The starting design was a 90-residue helical minibinder directed at a CoA-binding domain-containing protein from Elusimicrobiaceae. All structures and binding effects were computed, not measured.

Target: MYENKTIAVFGVSADPSKYGYKIFKTLLDKGFRVFGINPKGGQVAGQTVFKELAFLPVKPDVAIMVIPPAALEGAVRQCAAAGVKEIWFQPGAQSAQAHEQAVNAGMEAVDSCFMADNGLW

Starting design: GEEEEARAILELYNRLGSFNRMFRDRFGSERNLLRAYRALRAARRLARRSGIYDDEFFDQLDYAIDMYSDWADDEDFESAYFGDDFYRRR

In silico complex, binder last:
């Protein structure tokens, strides 16, 4: 169960019709401690969006990737540096290289929908 | 063109037995968001015309198409992730 975990969502969006918003907003509404990461910064659902994982006020335990595959290498590096233990690559946000990179850095890597697999929607 | 790519995508899916394996092999390093979006949509059309009925495949394909649609509709998204940001320096 993830109720005691800090979750970072990479690729959050301010657009309510997009997966980056839906994942982030649903986790917020369900009471999870969740932070959004997007190089554009800004705000989503009234929450500050951080440009990089290093700017978070607390260490994240779990990361959810909602970014294009070619951007995953850098995101995984951020997760490794921050001590993230578990990383979820959403459908469409997956790469064999990024998965192996995460495993080699000591993380548990999951190629699946976090929300569906955990019954959160 | 798109139809040839769609056929290649479905042939790879058939060979590998899973959308995720096909996607990681074919699209894992793709930087052109619009090209990937169009290729995945073309593959969906061909799969439906061909009578393929694999619920898991279509669920994952639809999710990926929606993800690429989300990314491609953002004017600054490619610049933010592929321009001069941290993700692209290495």

The binder's fourth helix laid Tyr63, Asp66, Met67, Asp70 and Trp71 across target Lys18, Tyr19 and the loops around Val66 and Pro91. Its second helix lay against target Gln94, while binder Phe77, Tyr81 and Phe82 covered target residues between Ile67 and Ala71. Binder Arg24 and Asp74 formed salt bridges with target Asp111 and Lys40, respectively.

## Variant 1: Arg31

The first swap put tyrosine in place of Arg31, a binder loop residue resting on target Ala70. Predicted binding resembled that of the starting design, which remained the working design. The tyrosine found no steady partner, suggesting that the Ala70 contact mattered little.

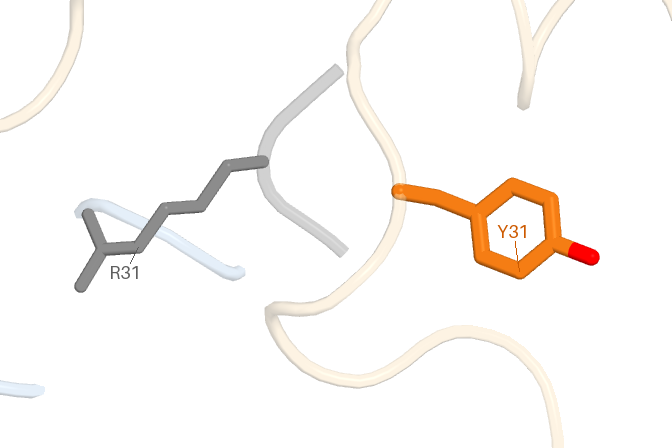
Tyrosine in place of Arg31, with the old binder overlaid and no target residue near enough to draw; close-ups show old side chains gray, new ones orange and target residues blue. Throughout, dashed lines are the polar contacts of just the one model drawn; the text counts only contacts that most of the models share.

## Variant 2: Tyr87

Alanine was put in place of Tyr87, in the sixth helix, which had no steady target contact. The swap was predicted to hurt binding and was dropped. Alanine also made no contact, but binder Tyr63 lost touch with target Gln90 and Cys113, hinting at an indirect effect.

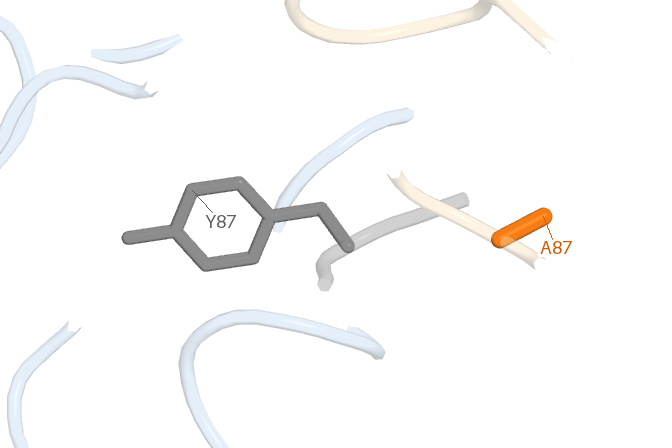
Alanine in place of Tyr87, with the old binder overlaid and no target residue nearby.

## Variant 3: Tyr87

The same position next received phenylalanine in place of Tyr87. This brought no shift in predicted binding and was not kept. Phenylalanine reached target Ala71. Given the alanine result, the ring may have supported the binder's shape, with the hydroxyl dispensable.

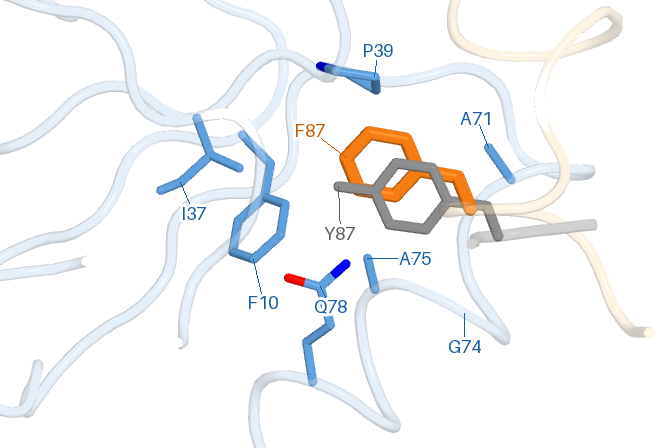
Phenylalanine in place of Tyr87, near target Ile37, Pro39 and Ala71.

## Variant 4: Glu75

Proline went in place of Glu75, a loop residue without a steady target partner. The model indicated that this favored complex formation, and the variant became the working design. Proline made no steady contact either, but it may have stiffened the loop carrying binder Asp74.

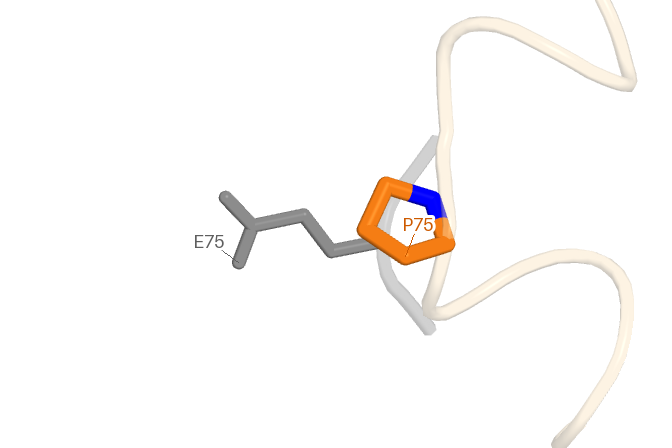
Proline in place of Glu75, with no target residue nearby.

## Variant 5: Asn20

Alanine was tried in place of Asn20, in the second helix, which touched target Gln94 and hydrogen-bonded to the backbone of target Asp111. The binder ended up with better predicted binding, and the swap was carried forward. Ala20 simply rested against Asp111. Alanine's stronger helix preference may have outweighed the lost hydrogen bond.

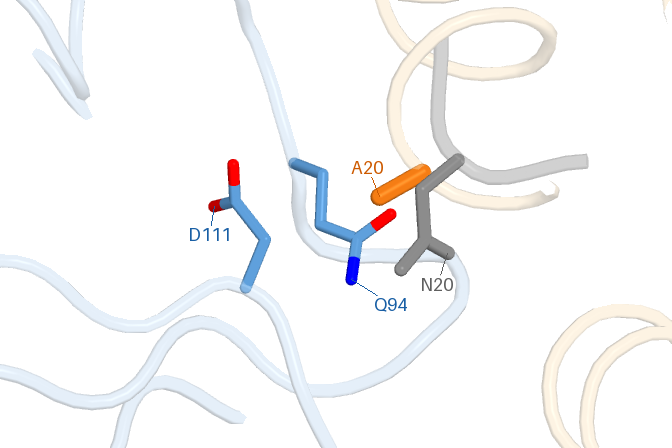
Alanine in place of Asn20, beside target Gln94 and Asp111.

## Variant 6: Asp74

Glycine was put in place of Asp74, the loop residue paired with target Lys40. With this swap, the binder was predicted to fall far short of the working design, and it was discarded. The complex could not be modelled with confidence. Losing the salt bridge and loosening the loop could both have contributed.

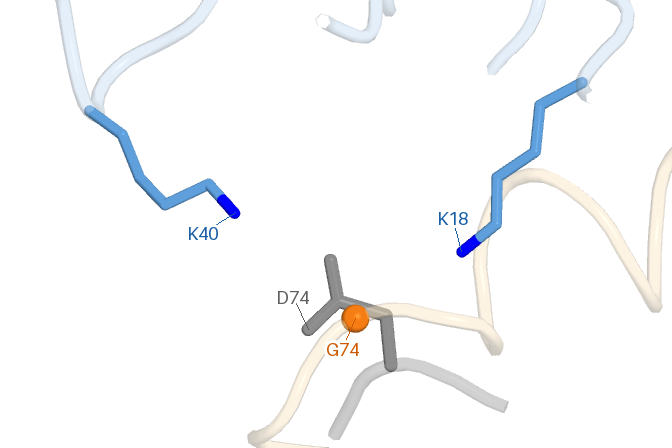
Glycine in place of Asp74, overlaid on the earlier pose with target Lys18 and Lys40.

## Variant 7: Phe82

Methionine went in place of Phe82, which lay against target Ala70 and Ala71 from the fifth helix. Computed binding resembled that of the working design, which was retained. Methionine only grazed Ala70, so close packing here seemed unnecessary.

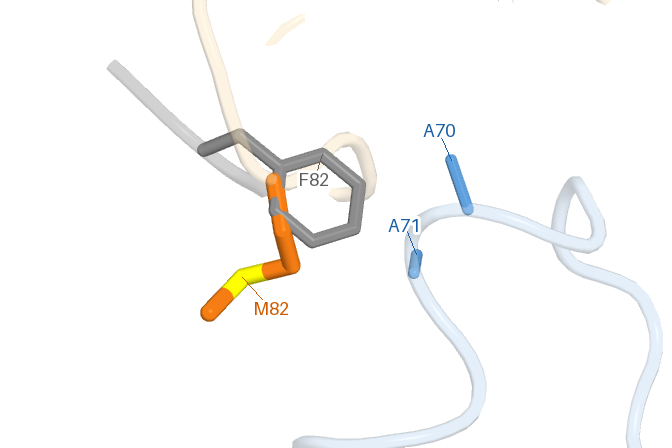
Methionine in place of Phe82, beside target Ala70 and Ala71.

## Variant 8: Gln60

Lysine was tried in place of Gln60, a fourth-helix residue that brushed target Pro91. The swap seemed binding-neutral in the model and was not adopted. Lysine lightly touched target Pro91 and Ser112, with no acidic partner for its charge.

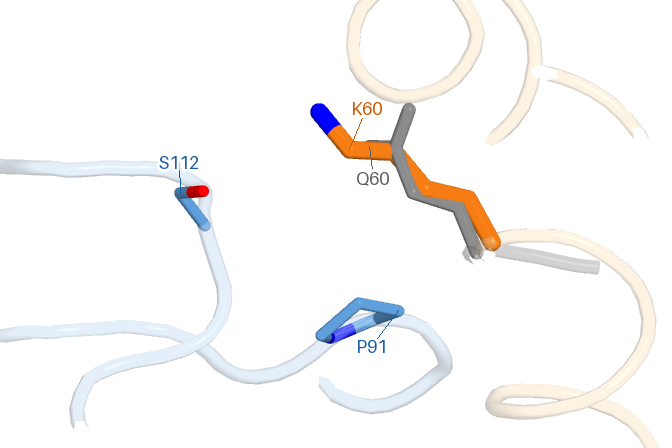
Lysine in place of Gln60, near target Pro91 and Ser112.

## Variant 9: Trp71

Glutamine was put in place of Trp71, which hydrogen-bonded to the backbone of target Val66 and nestled among target Val66, Ile67, Pro68, Gly92 and Ala93. The result was a steep decline in predicted binding, and the swap was rejected. Glutamine held no steady contact, and binder Asp70 let go of target Lys18. A smaller, polar side chain probably could not fill the nonpolar pocket occupied by the indole ring.

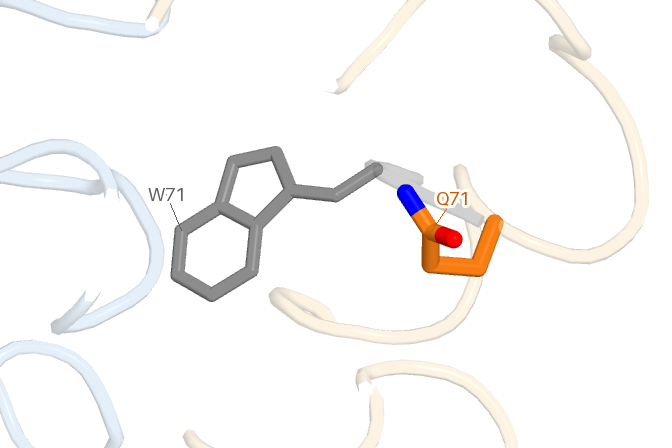
Glutamine in place of Trp71, with the old binder overlaid and no target residue near enough to draw.

## Variant 10: Phe77

Tyrosine went in place of Phe77, a fifth-helix residue lying on target Pro68. The model suggested that complex formation was unaffected, and the working design stood. The ring now met target Gly11, apparently trading one contact for a comparable one.

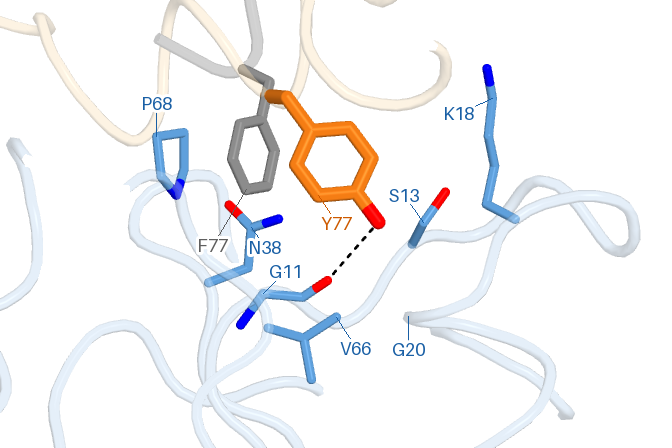
Tyrosine in place of Phe77, near target Gly11, Lys18, Val66 and Pro68.

## Variant 11: Asp66

Glycine was tried in place of Asp66, which pressed against target Tyr19 from the fourth helix. The binder came out binding better in the prediction and became the working design. Glycine only skimmed Tyr19, while binder Asp73 gained contact with target Lys18. Removing a carboxylate from beside the aromatic ring may have let the helix settle more favorably.

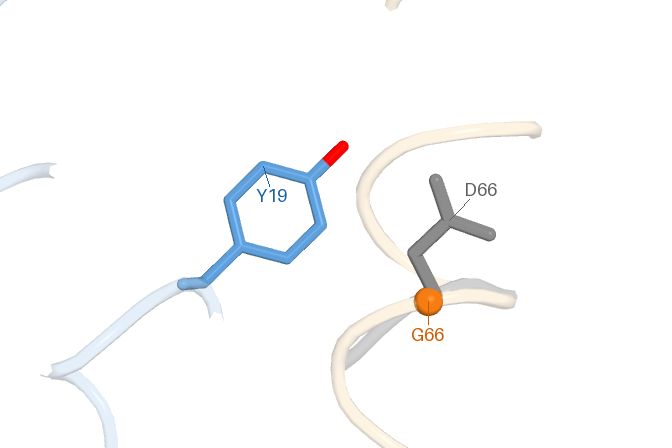
Glycine in place of Asp66, beside target Tyr19.

## Variant 12: Asp70

Glutamine was put in place of Asp70, which touched target Lys18, hydrogen-bonded to it through its own backbone, and also bonded to the backbone of target Tyr19. So modified, the binder was predicted to underperform the working design by a wide margin and was set aside. Glutamine still touched Lys18, but both hydrogen bonds were gone. The short, charged aspartate was probably better shaped to accept a bond from the target's backbone.

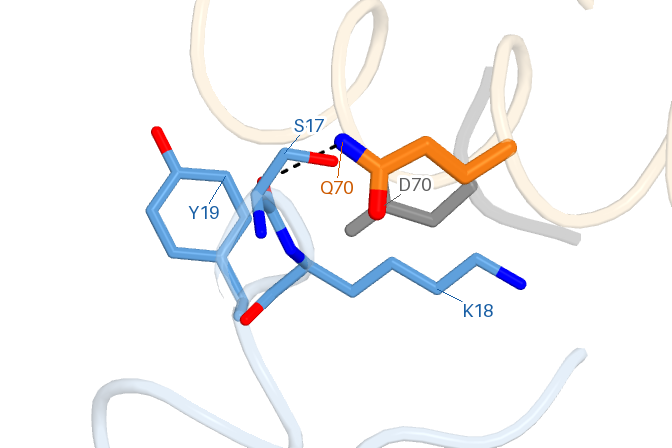
Glutamine in place of Asp70, beside target Ser17, Lys18 and Tyr19.

## Variant 13: Leu33

Methionine went in place of Leu33, which sat on target Pro68 from the third helix. Predicted binding trailed that of the working design, so leucine stayed. Methionine kept the contact, but binder Asp73 and Phe82 lost theirs with target Lys18 and Ala71, respectively. The unbranched, flexible chain may have seated the binder less firmly.

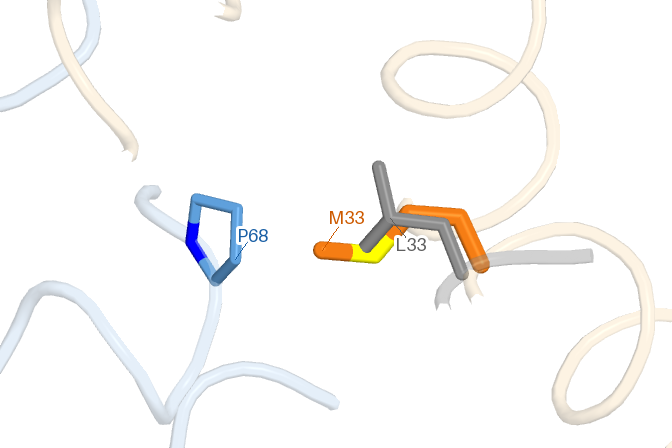
Methionine in place of Leu33, beside target Pro68.

## Variant 14: Tyr63

Leucine was tried in place of Tyr63, a fourth-helix residue that contacted target Tyr19, Gln90, Pro91 and Cys113 and hydrogen-bonded to Gln90. The swap appeared neutral for computed binding and was not kept. Leucine retained every partner except Gln90, which binder Met67 picked up. Packing seemed to matter more than the hydrogen bond.

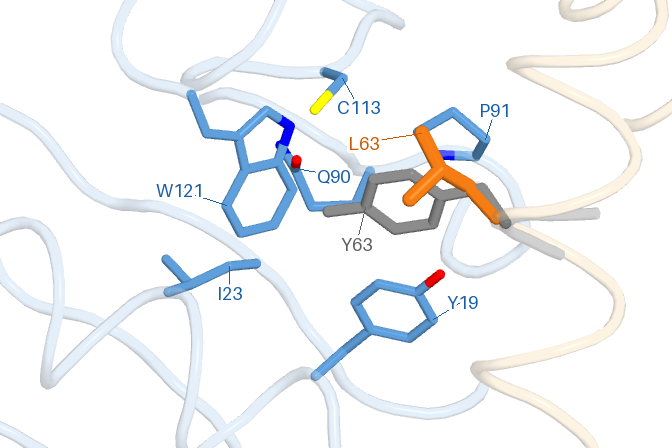
Leucine in place of Tyr63, among target Tyr19, Gln90, Pro91 and Cys113.

## Variant 15: Leu33

Glutamate was put in place of Leu33, the binder residue against target Pro68. A large drop in predicted binding followed, and the variant was discarded. Glutamate scarcely reached Pro68, and binder Asp73 lost its salt bridge to target Lys18. A charge likely suited the nonpolar proline ring even less than methionine had.

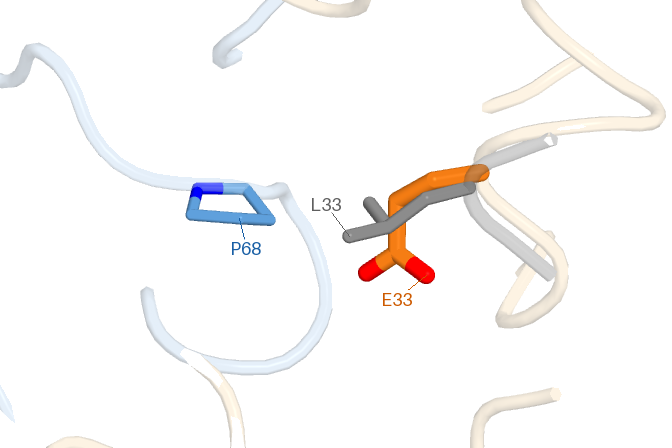
Glutamate in place of Leu33, beside target Pro68.

## Variant 16: Tyr63

Histidine went in place of Tyr63, again removing the hydroxyl beside target Gln90. This was predicted to leave complex formation unaffected, and tyrosine was retained. Like leucine, histidine lay against target Tyr19, Pro91 and Cys113. Both results suggested that losing the Gln90 bond did not itself explain the decline with alanine in place of Tyr87.

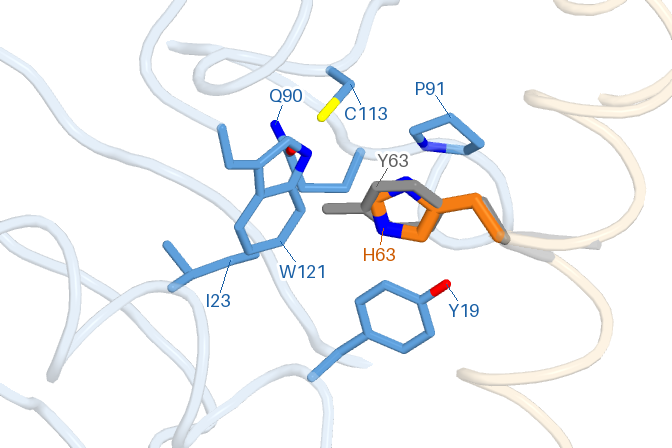
Histidine in place of Tyr63, among target Tyr19, Gln90, Pro91 and Cys113.

## Variant 17: Phe19

Isoleucine was tried in place of Phe19, a second-helix residue that just brushed target Pro91 and Gln94. The binder ended up with worse predicted binding, and the swap was dropped. Isoleucine had no steady target contact, and binder Phe23 parted from target Pro69. The ring may have helped position its helix.

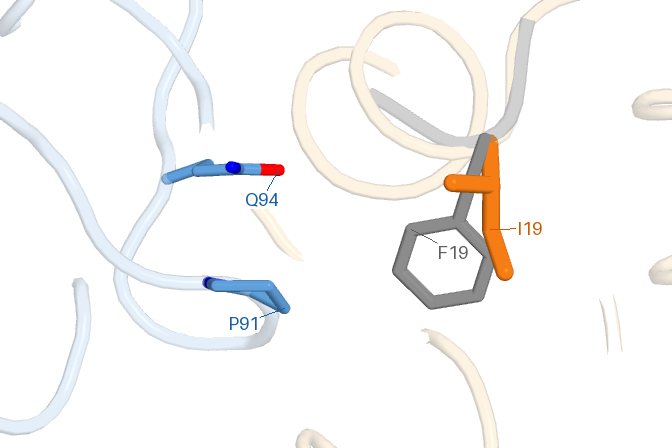
Isoleucine in place of Phe19, near target Pro91 and Gln94.

## The final design

The best design combined proline in place of Glu75, alanine in place of Asn20 and glycine in place of Asp66. Its interface was modelled with confidence, and it was predicted to bind far better than the starting design.

Final design: GEEEEARAILELYNRLGSFARMFRDRFGSERNLLRAYRALRAARRLARRSGIYDDEFFDQLDYAIGMYSDWADDPDFESAYFGDDFYRRR

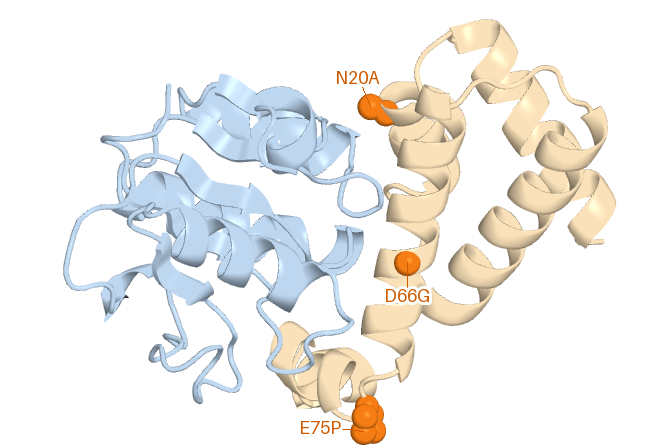
The final complex, with the target pale blue, the binder pale orange and the changed side chains as orange spheres.

The predictions favored a binder anchored by a large aromatic residue, Trp71, between the target's Val66 and Gly92 loops, with branched, nonpolar Leu33 on target Pro68. They also favored short acidic side chains: binder Asp70 against the backbone of target Tyr19, and binder Asp74 opposite target Lys40.

Elsewhere on the binder, small residues were preferred at positions 20 and 66, proline at 75, and aromatic rings at 19 and 87 despite little direct contact. Position 63 accepted several side chains able to cover target Tyr19 and Pro91, and positions 31, 60, 77 and 82 tolerated the swaps tried. The changes most strongly disfavored were a smaller polar residue in the tryptophan pocket, a charge against target Pro68, and loss of the aspartate at binder position 70 or 74.